# Nanobody design against BgtE-5929

The target is BgtE-5929, a protein from the powdery mildew fungus Blumeria.

Target sequence: MRLLRLASIIALHGHLVTVSSYNYYRCLSGVRFPKAKIHLLGTQIRNKADGHRIKYIDIEDGMPIYEFDTQVINNVRHLYLIKANLATEALWVMEEINEVRKYCNPT

Starting nanobody, the first reference: QVQLQESGGGLVQTGGSLRLSCKASGRTSGLVAMAWSRQAPGKQREFVASINWNGGRTYYSGSVKGRFTVSRDNAKETVYLQMNDLKPEDSAVYYCAALILPTVGDNRWVDVYWGRGTQVTVSS

Predicted starting complex, target first:
Amino acid sequence: MRLLRLASIIALHGHLVTVSSYNYYRCLSGVRFPKAKIHLLGTQIRNKADGHRIKYIDIEDGMPIYEFDTQVINNVRHLYLIKANLATEALWVMEEINEVRKYCNPT
Amino acid sequence: QVQLQESGGGLVQTGGSLRLSCKASGRTSGLVAMAWSRQAPGKQREFVASINWNGGRTYYSGSVKGRFTVSRDNAKETVYLQMNDLKPEDSAVYYCAALILPTVGDNRWVDVYWGRGTQVTVSS
Repeated sequence: MRLLRLASIIALHGHLVTVSSYNYYRCLSGVRFPKAKIHLLGTQIRNKADGHRIKYIDIEDGMPIYEFDTQVINNVRHLYLIKANLATEALWVMEEINEVRKYCNPT
Repeated sequence: QVQLQESGGGLVQTGGSLRLSCKASGRTSGLVAMAWSRQAPGKQREFVASINWNGGRTYYSGSVKGRFTVSRDNAKETVYLQMNDLKPEDSAVYYCAALILPTVGDNRWVDVYWGRGTQVTVSS
């Protein structure tokens, strides 16, 4: 077995990917966030804990949306959001540009 | 403390209709949304519909869109779920939720309060 599949969801045992290729949420702009960071933010939200700065901004699908990051890229503001199911551990990551939200996909 | 009182559940035949209601009472300052979720035996609780308290924007799960309608009466702090064209797959305990951003104390986090649920059973 020549590659480590840390965070591999399946024991496919390939000869496939490195940890750095698999452990992100990737947004349509190309901005990405480590899954470990997103999971820590999810835990912070569920526990209402101090830590990384997070700001409530909206309700969608009966779930709160929190802003966890803002970046300026080519003079355009990008907001980075988590939508969190407070009854489970489910969460979604989104990028908002010019008031349009798109999901970021786990890789 | 917020209390939720659901009503309107029962037994209905396939194709029938029911109307659920849920009243929020107690410390309801900061109410930002009310929602319906459901849980069938052996399944996870799933989102059904919600309505934002400011502006009244609604959201629906794909499985109920077009058949269910969520609405509100802001003065009564009550949310409704009109369920039409019911199917056996809609049989579940339906839970009401109130989503509150506290106006006193730590107001960074949305709190969720749940009702006890009301049973809906759709017979073939």

Every structure and every verdict on binding here is computed from a modelled interface, not measured; residues are numbered sequentially along each chain.

## 1. Y59W/R108W

This mutant carries two substitutions in the binder. Y59, in CDR2, packs against the target's E60 and D61. R108, in CDR3, forms a salt bridge with the target's D50.

The mutant is predicted to bind far more weakly, so the starting design stays the reference. The model finds no reliable placement for either tryptophan. W108 has no charge to offer D50, which may contribute, but the two substitutions can't be separated.

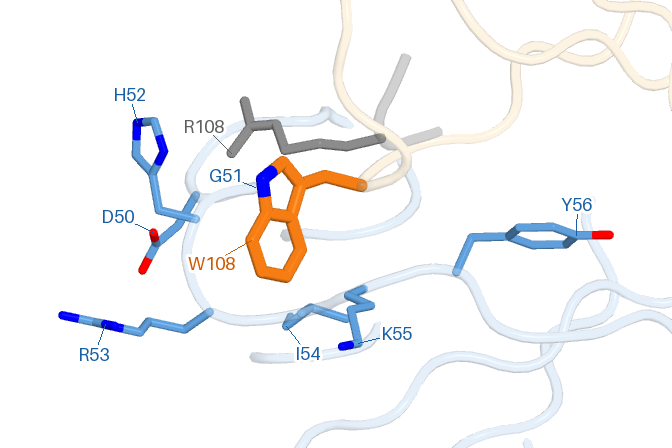
Close-up of R108W near the target's D50, I54 and Y56, with the old side chain in gray, the new one in orange and the target's residues in blue. Only one of the repeated predictions is pictured each time, with dashes for its possible hydrogen bonds; the text follows the consensus of the predictions, so the two can differ.

## 2. S50R/N52A/Y59F/W109L

Three of these substitutions are in CDR2. The side chain of S50 hydrogen-bonds to the backbone of the target's G62, that of N52 hydrogen-bonds to the backbone of I59 and packs on it, and Y59 lies against E60 and D61. The fourth is in CDR3, where W109 covers Q44, I45, K48, I54 and Y66.

Predicted binding is far weaker, and the reference is unchanged. No dependable pose emerges, so there are no new contacts to read. Leucine is smaller than tryptophan and not aromatic, so W109L probably gives up much of that broad contact, though the other three changes may share the blame.

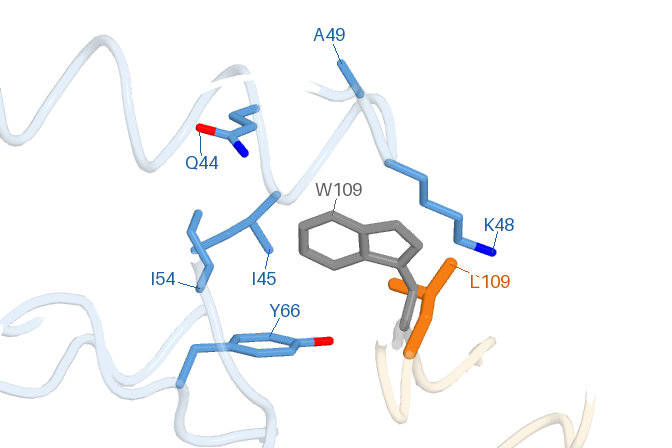
Close-up of W109L, laid onto the earlier design's pose, with the target's Q44, I45, K48, I54 and Y66.

## 3. A35P/N52D/Y59F/L101K

A35, in CDR1, only grazes the target's G62. N52 and Y59 hold the CDR2 contacts described above, and L101, in CDR3, packs on Y56.

This mutant is also predicted to bind far more weakly, and the reference stays. Again the model can't place the altered loops with confidence. One plausible problem is D52, which brings a negative charge towards a stretch of target that already holds D58, E60 and D61. With four changes at once, that remains a guess.

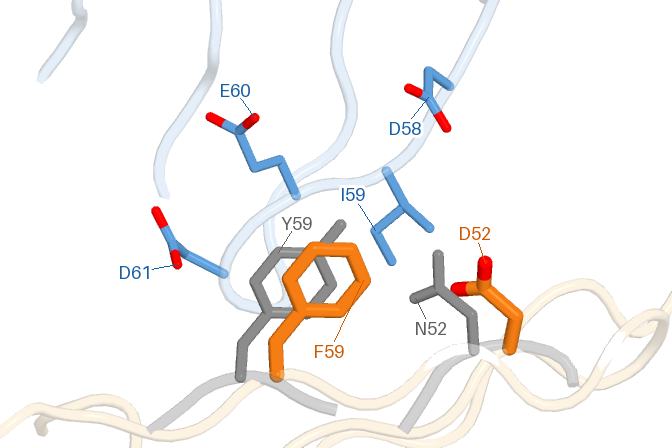
Close-up of Y59F and N52D with the target's D58, I59, E60 and D61.

## 4. V32M/A35H/V110L/V112M

In CDR1, V32 packs on the target's I59 and A35 brushes G62. In CDR3, V110 packs on Y56 and P64 while its backbone hydrogen-bonds to Y66, and V112 packs on L86.

Binding is predicted to be far weaker, so the reference holds. The modelled pose is too uncertain to show what replaces these contacts. All four new side chains are larger than the old ones, and the interface may lack room for the extra bulk; which of them does the harm is unknown.

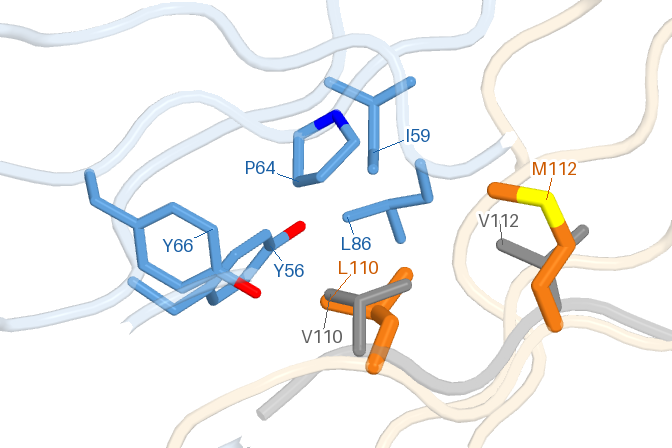
Close-up of V110L and V112M, laid onto the earlier design's pose, with the target's Y56, I59, P64, Y66 and L86.

## 5. L99Y/D106R

Both substitutions are in CDR3. L99 packs on the target's I59, while D106 has no steady contact with the target.

The mutant is predicted to bind more tightly and becomes the new reference. Y99 still packs on I59, and adds packing on G62 and a side-chain hydrogen bond to G62's backbone. R106 forms a salt bridge with D50. Nearby, N52 gains a hydrogen bond to D58, V110 reaches I59, V32 shifts from I59 to Y56, and S50 loses its bond to G62. The new polar contacts of Y99 and R106 may both help, but the pair was tried only together.

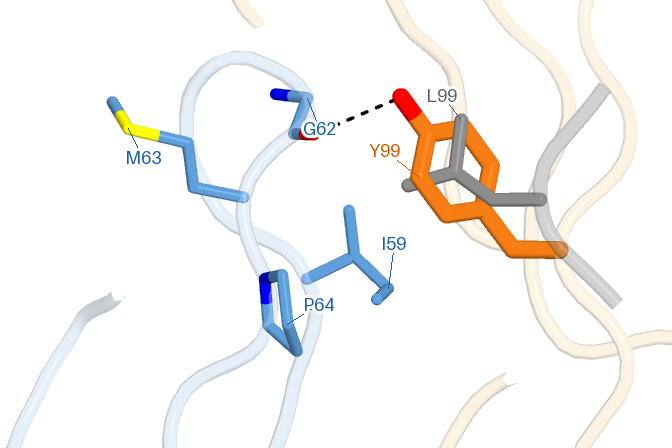
Close-up of L99Y with the target's I59, G62, M63 and P64.

## 6. G55N/G105N

G55, in CDR2, and G105, in CDR3, both lack steady contact with the target.

Predicted binding is about the same, and the reference is kept. Neither asparagine finds a target partner. W109 loses a side-chain hydrogen bond to the backbone of K48, apparently at little cost. Positions this far from the target would be expected to have little direct effect.

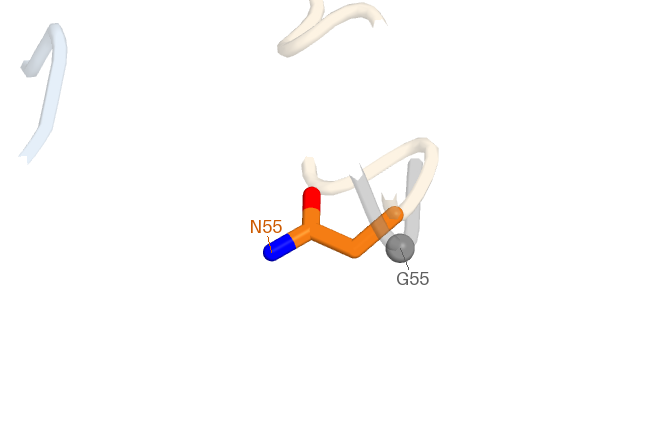
Close-up of G55N, with no target residue close enough to be drawn.

## 7. G105N

Here one of those two substitutions is tried alone, at a CDR3 glycine that makes no steady target contact.

The prediction is again level with the reference, which stays in place. N105 also makes no steady contact, which likely explains why the exchange goes almost unnoticed.

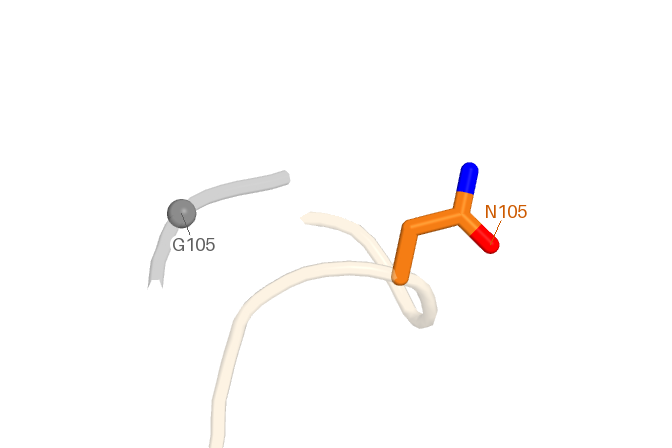
Close-up of G105N, with the old binder laid onto the new pose and no target residue close enough to be drawn.

## 8. L101F/W109I

L101 packs on the target's Y56. W109 packs on Q44, I45, K48, I54 and Y66, and its side chain hydrogen-bonds to the backbone of K48.

The mutant is predicted to bind far more weakly, and the reference remains. F101 keeps Y56. I109 keeps I45, K48, I54 and Y66 but loses Q44 and the hydrogen bond, while neighbouring V110 comes away from I59 and P64. Isoleucine is smaller than tryptophan and has no aromatic ring, so it probably fills this site less well, although L101F could also contribute.

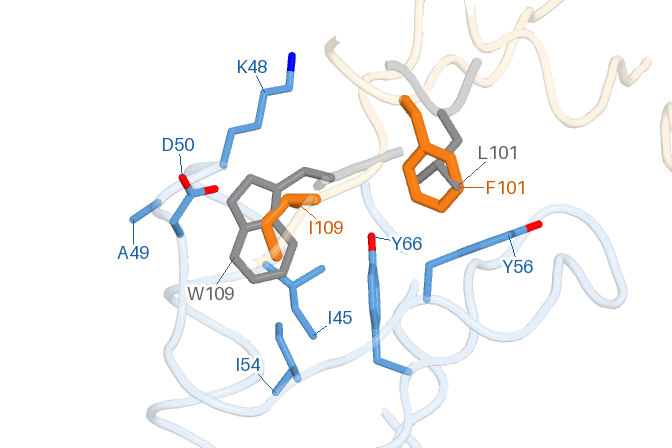
Close-up of W109I and L101F with the target's I45, K48, I54, Y56 and Y66.

## 9. R57Y/R108Y

R57, in CDR2, sits near the target's R101, a like charge. R108 no longer pairs with D50 in this reference and only skims Y56 and Y66.

Predicted binding is weaker, so the reference doesn't change. Y57 makes no steady contact, Y108 lightly touches I54, Y56 and Y66, and W109 loses its hydrogen bond to K48. These contacts don't account for the result: removing a like charge should, if anything, help, and the same W109 bond disappears in G55N/G105N without a clear penalty.

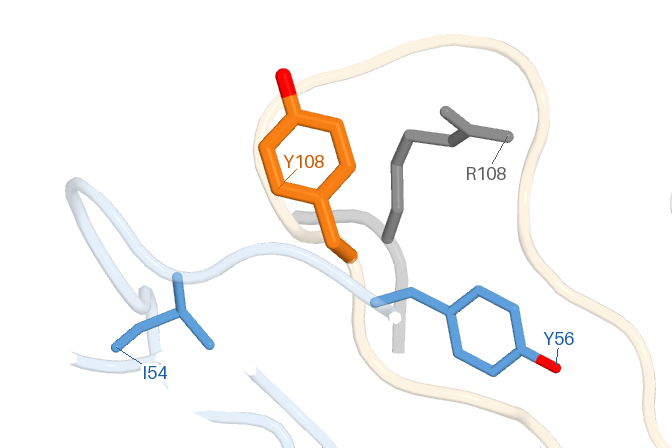
Close-up of R108Y with the target's I54 and Y56.

## 10. N52T

N52, in CDR2, uses its side chain to hydrogen-bond with the target's D58 and with the backbone of I59.

The mutant is predicted to bind about as tightly as the reference, which is retained. T52 merely grazes I59, and both hydrogen bonds are gone. F47 also loses G62, and V110 loses I59. The likely reading is that N52's hydrogen bonds add little to the predicted affinity.

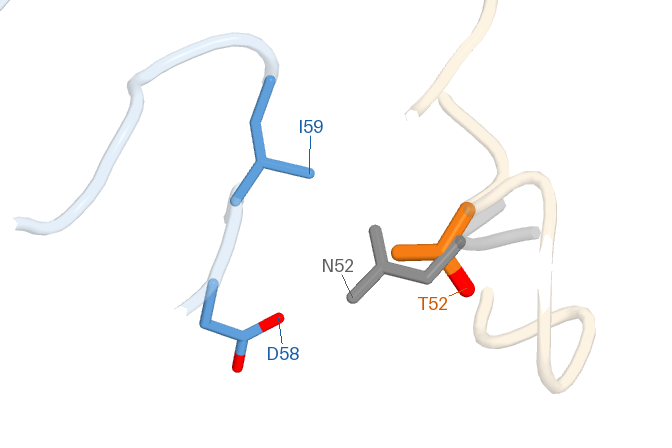
Close-up of N52T with the target's D58 and I59.

## 11. L101V/V104I/R106D/R108N

All four substitutions are in CDR3. L101 packs on the target's Y56, V104 touches nothing steadily, R106 holds the salt bridge with D50, and R108 skims Y56 and Y66.

This mutant is predicted to bind more weakly, leaving the reference as it was. V101 still packs on Y56, and N108 now does too, but I104 and D106 have no steady target contact. The loss of the charge pair with D50 is the clearest change and may be part of the reason.

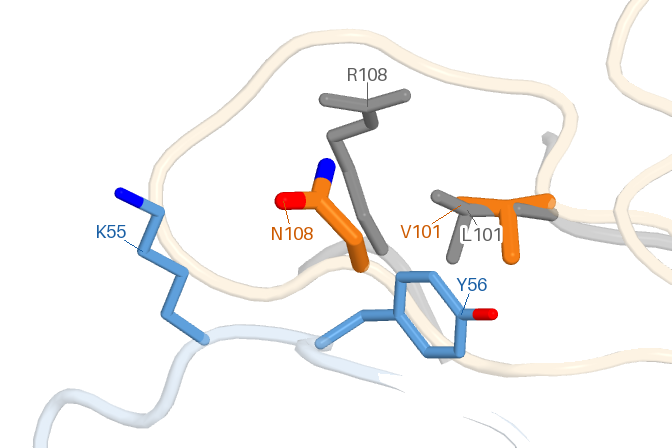
Close-up of R108N and L101V with the target's K55 and Y56.

## 12. V110S

V110, in CDR3, packs on the target's Y56, I59 and P64, and its backbone hydrogen-bonds to Y66.

Predicted binding is far weaker, and the reference stands. The model loses its reliable pose. As this is a single substitution, the effect belongs to position 110: serine is smaller and more polar than valine, and probably a poor match for these largely greasy neighbours.

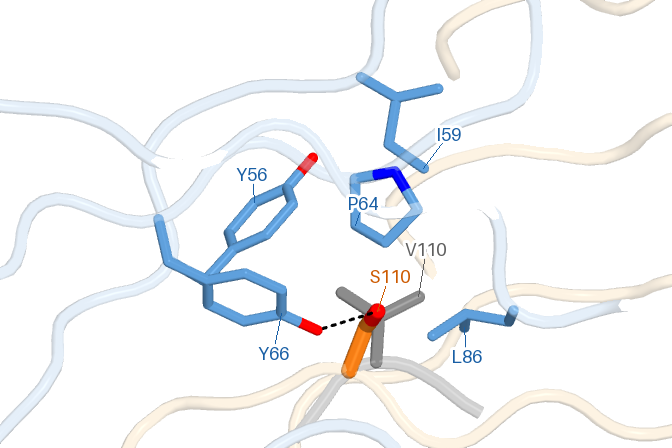
Close-up of V110S with the target's Y56, I59, P64, Y66 and L86.

## 13. L101V/P102R/R106D/R108E

L101 packs on the target's Y56, P102 has no steady contact, R106 pairs with D50, and R108 skims Y56 and Y66.

The mutant is predicted to bind more tightly and becomes the reference. E108 makes a backbone-to-backbone hydrogen bond with I54, packs on K55 and Y56, and hydrogen-bonds through its side chain to Y56's backbone. V101 keeps Y56, R102 grazes K48, and D106 grazes R53, I54 and K55. V110 adds a backbone hydrogen bond to K48. L101V and R106D also occur in the weaker L101V/V104I/R106D/R108N, so the new contacts at E108 are the likeliest source of the gain, though P102R is not ruled out.

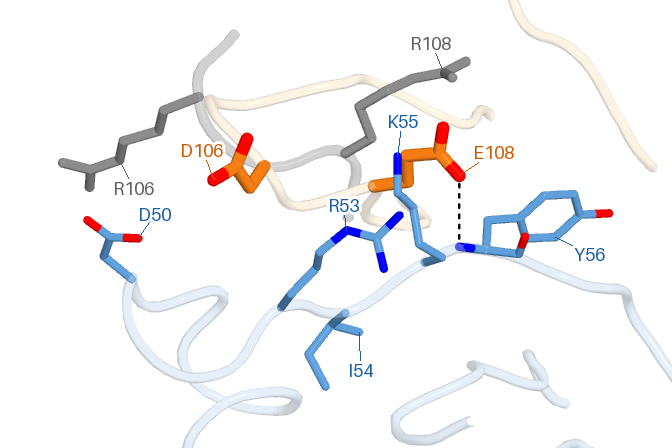
Close-up of R108E and R106D with the target's D50, R53, I54, K55 and Y56.

## 14. V112D

V112, near the end of CDR3, packs on the target's L86.

This mutant is predicted to bind more tightly and takes over as the reference. D112 still packs on L86, yet V32 loses I59, F47 loses G62, and Y99 loses its hydrogen bond to G62. The contacts therefore don't explain the improvement.

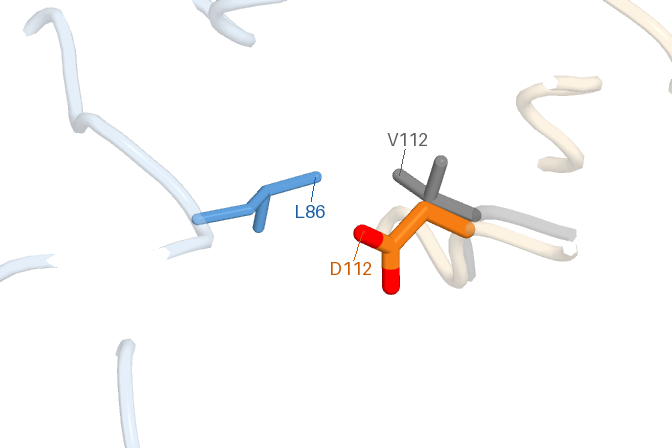
Close-up of V112D with the target's L86.

## 15. E108N

E108 bonds to I54 backbone to backbone, packs on the target's K55 and Y56, and hydrogen-bonds through its side chain to Y56's backbone.

Binding is predicted to be far weaker, and the reference is kept. N108 only grazes I54, Y56 and Y66. W109 regains its hydrogen bond to K48 and D111 packs on K48, but V110 loses its backbone bond there. Asparagine is shorter than glutamate, which may be why it can't keep the same contacts.

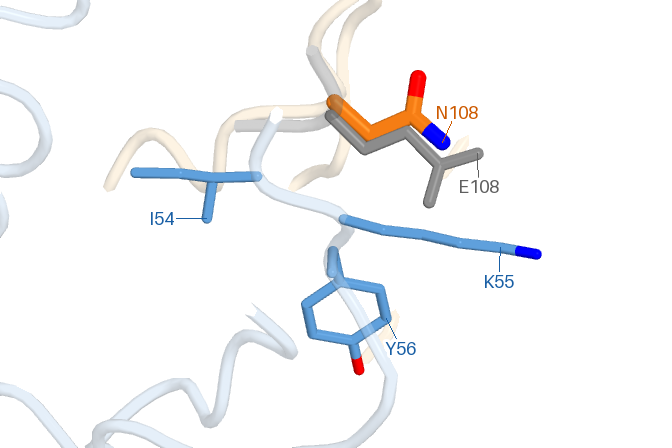
Close-up of E108N with the target's I54, K55 and Y56.

## 16. E108Q

The same glutamate, with the same contacts to I54, K55 and Y56, is now exchanged for glutamine.

The prediction is about even with the reference, which remains. Q108 reproduces every one of those contacts, while R102 moves near the like-charged K48. Glutamine matches glutamate in length but is uncharged, so reach and hydrogen bonding probably matter more here than charge.

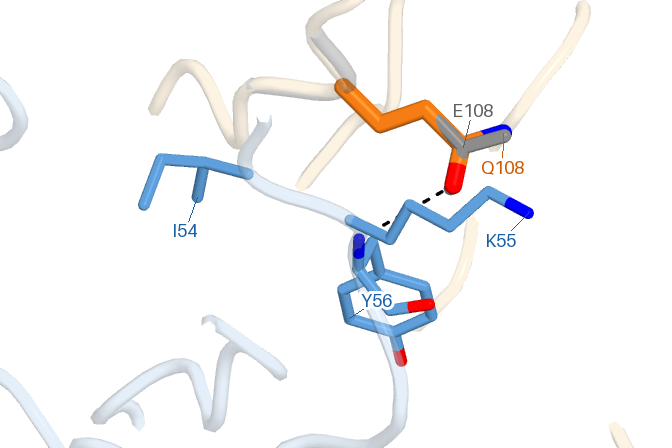
Close-up of E108Q with the target's I54, K55 and Y56.

## The best design

The best design is the V112D mutant, predicted to bind far more tightly than the starting nanobody. It differs from the start by L99Y/L101V/P102R/R108E/V112D; position 106 is back to its original aspartate.

Final nanobody: QVQLQESGGGLVQTGGSLRLSCKASGRTSGLVAMAWSRQAPGKQREFVASINWNGGRTYYSGSVKGRFTVSRDNAKETVYLQMNDLKPEDSAVYYCAAYIVRTVGDNEWVDDYWGRGTQVTVSS

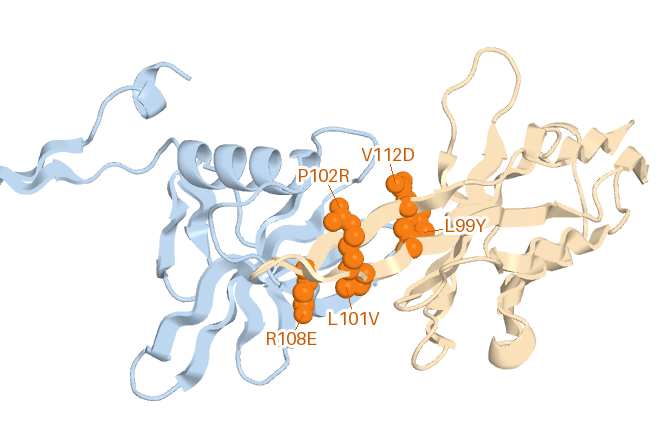
The whole final complex, with the target in pale blue, the binder in pale orange and the side chains that differ from the start as orange spheres.

## What this target wants from a binder

The predictions favor a CDR3 that lays greasy and aromatic side chains over the target's I45, I54, Y56, I59 and Y66 while hydrogen-bonding to its backbone.

Position 109 appears to need a large aromatic: tryptophan spans Q44 to Y66, and both mutants with a smaller side chain there fare far worse, though each carries other changes. Position 110 wants valine. Serine alone is far worse, and leucine fails in a group. Position 108 favors a long side chain that can hydrogen-bond, glutamate or glutamine, and asparagine is a poor substitute.

Position 101 accepts leucine or valine against Y56; lysine and phenylalanine appear only in failed combinations. Tyrosine at 99 looks favorable, but arrived together with D106R. Aspartate at 112 is favored over valine for reasons the contacts don't show. D111, never varied, pairs with K48 and is sensibly kept.

CDR2 plays a supporting role. N52 can become threonine at little predicted cost, while Y59 was changed only in failed groups and is safest left alone. Glycine 105 tolerates asparagine, and G55 seems to as well, but neither offers a route to tighter predicted binding.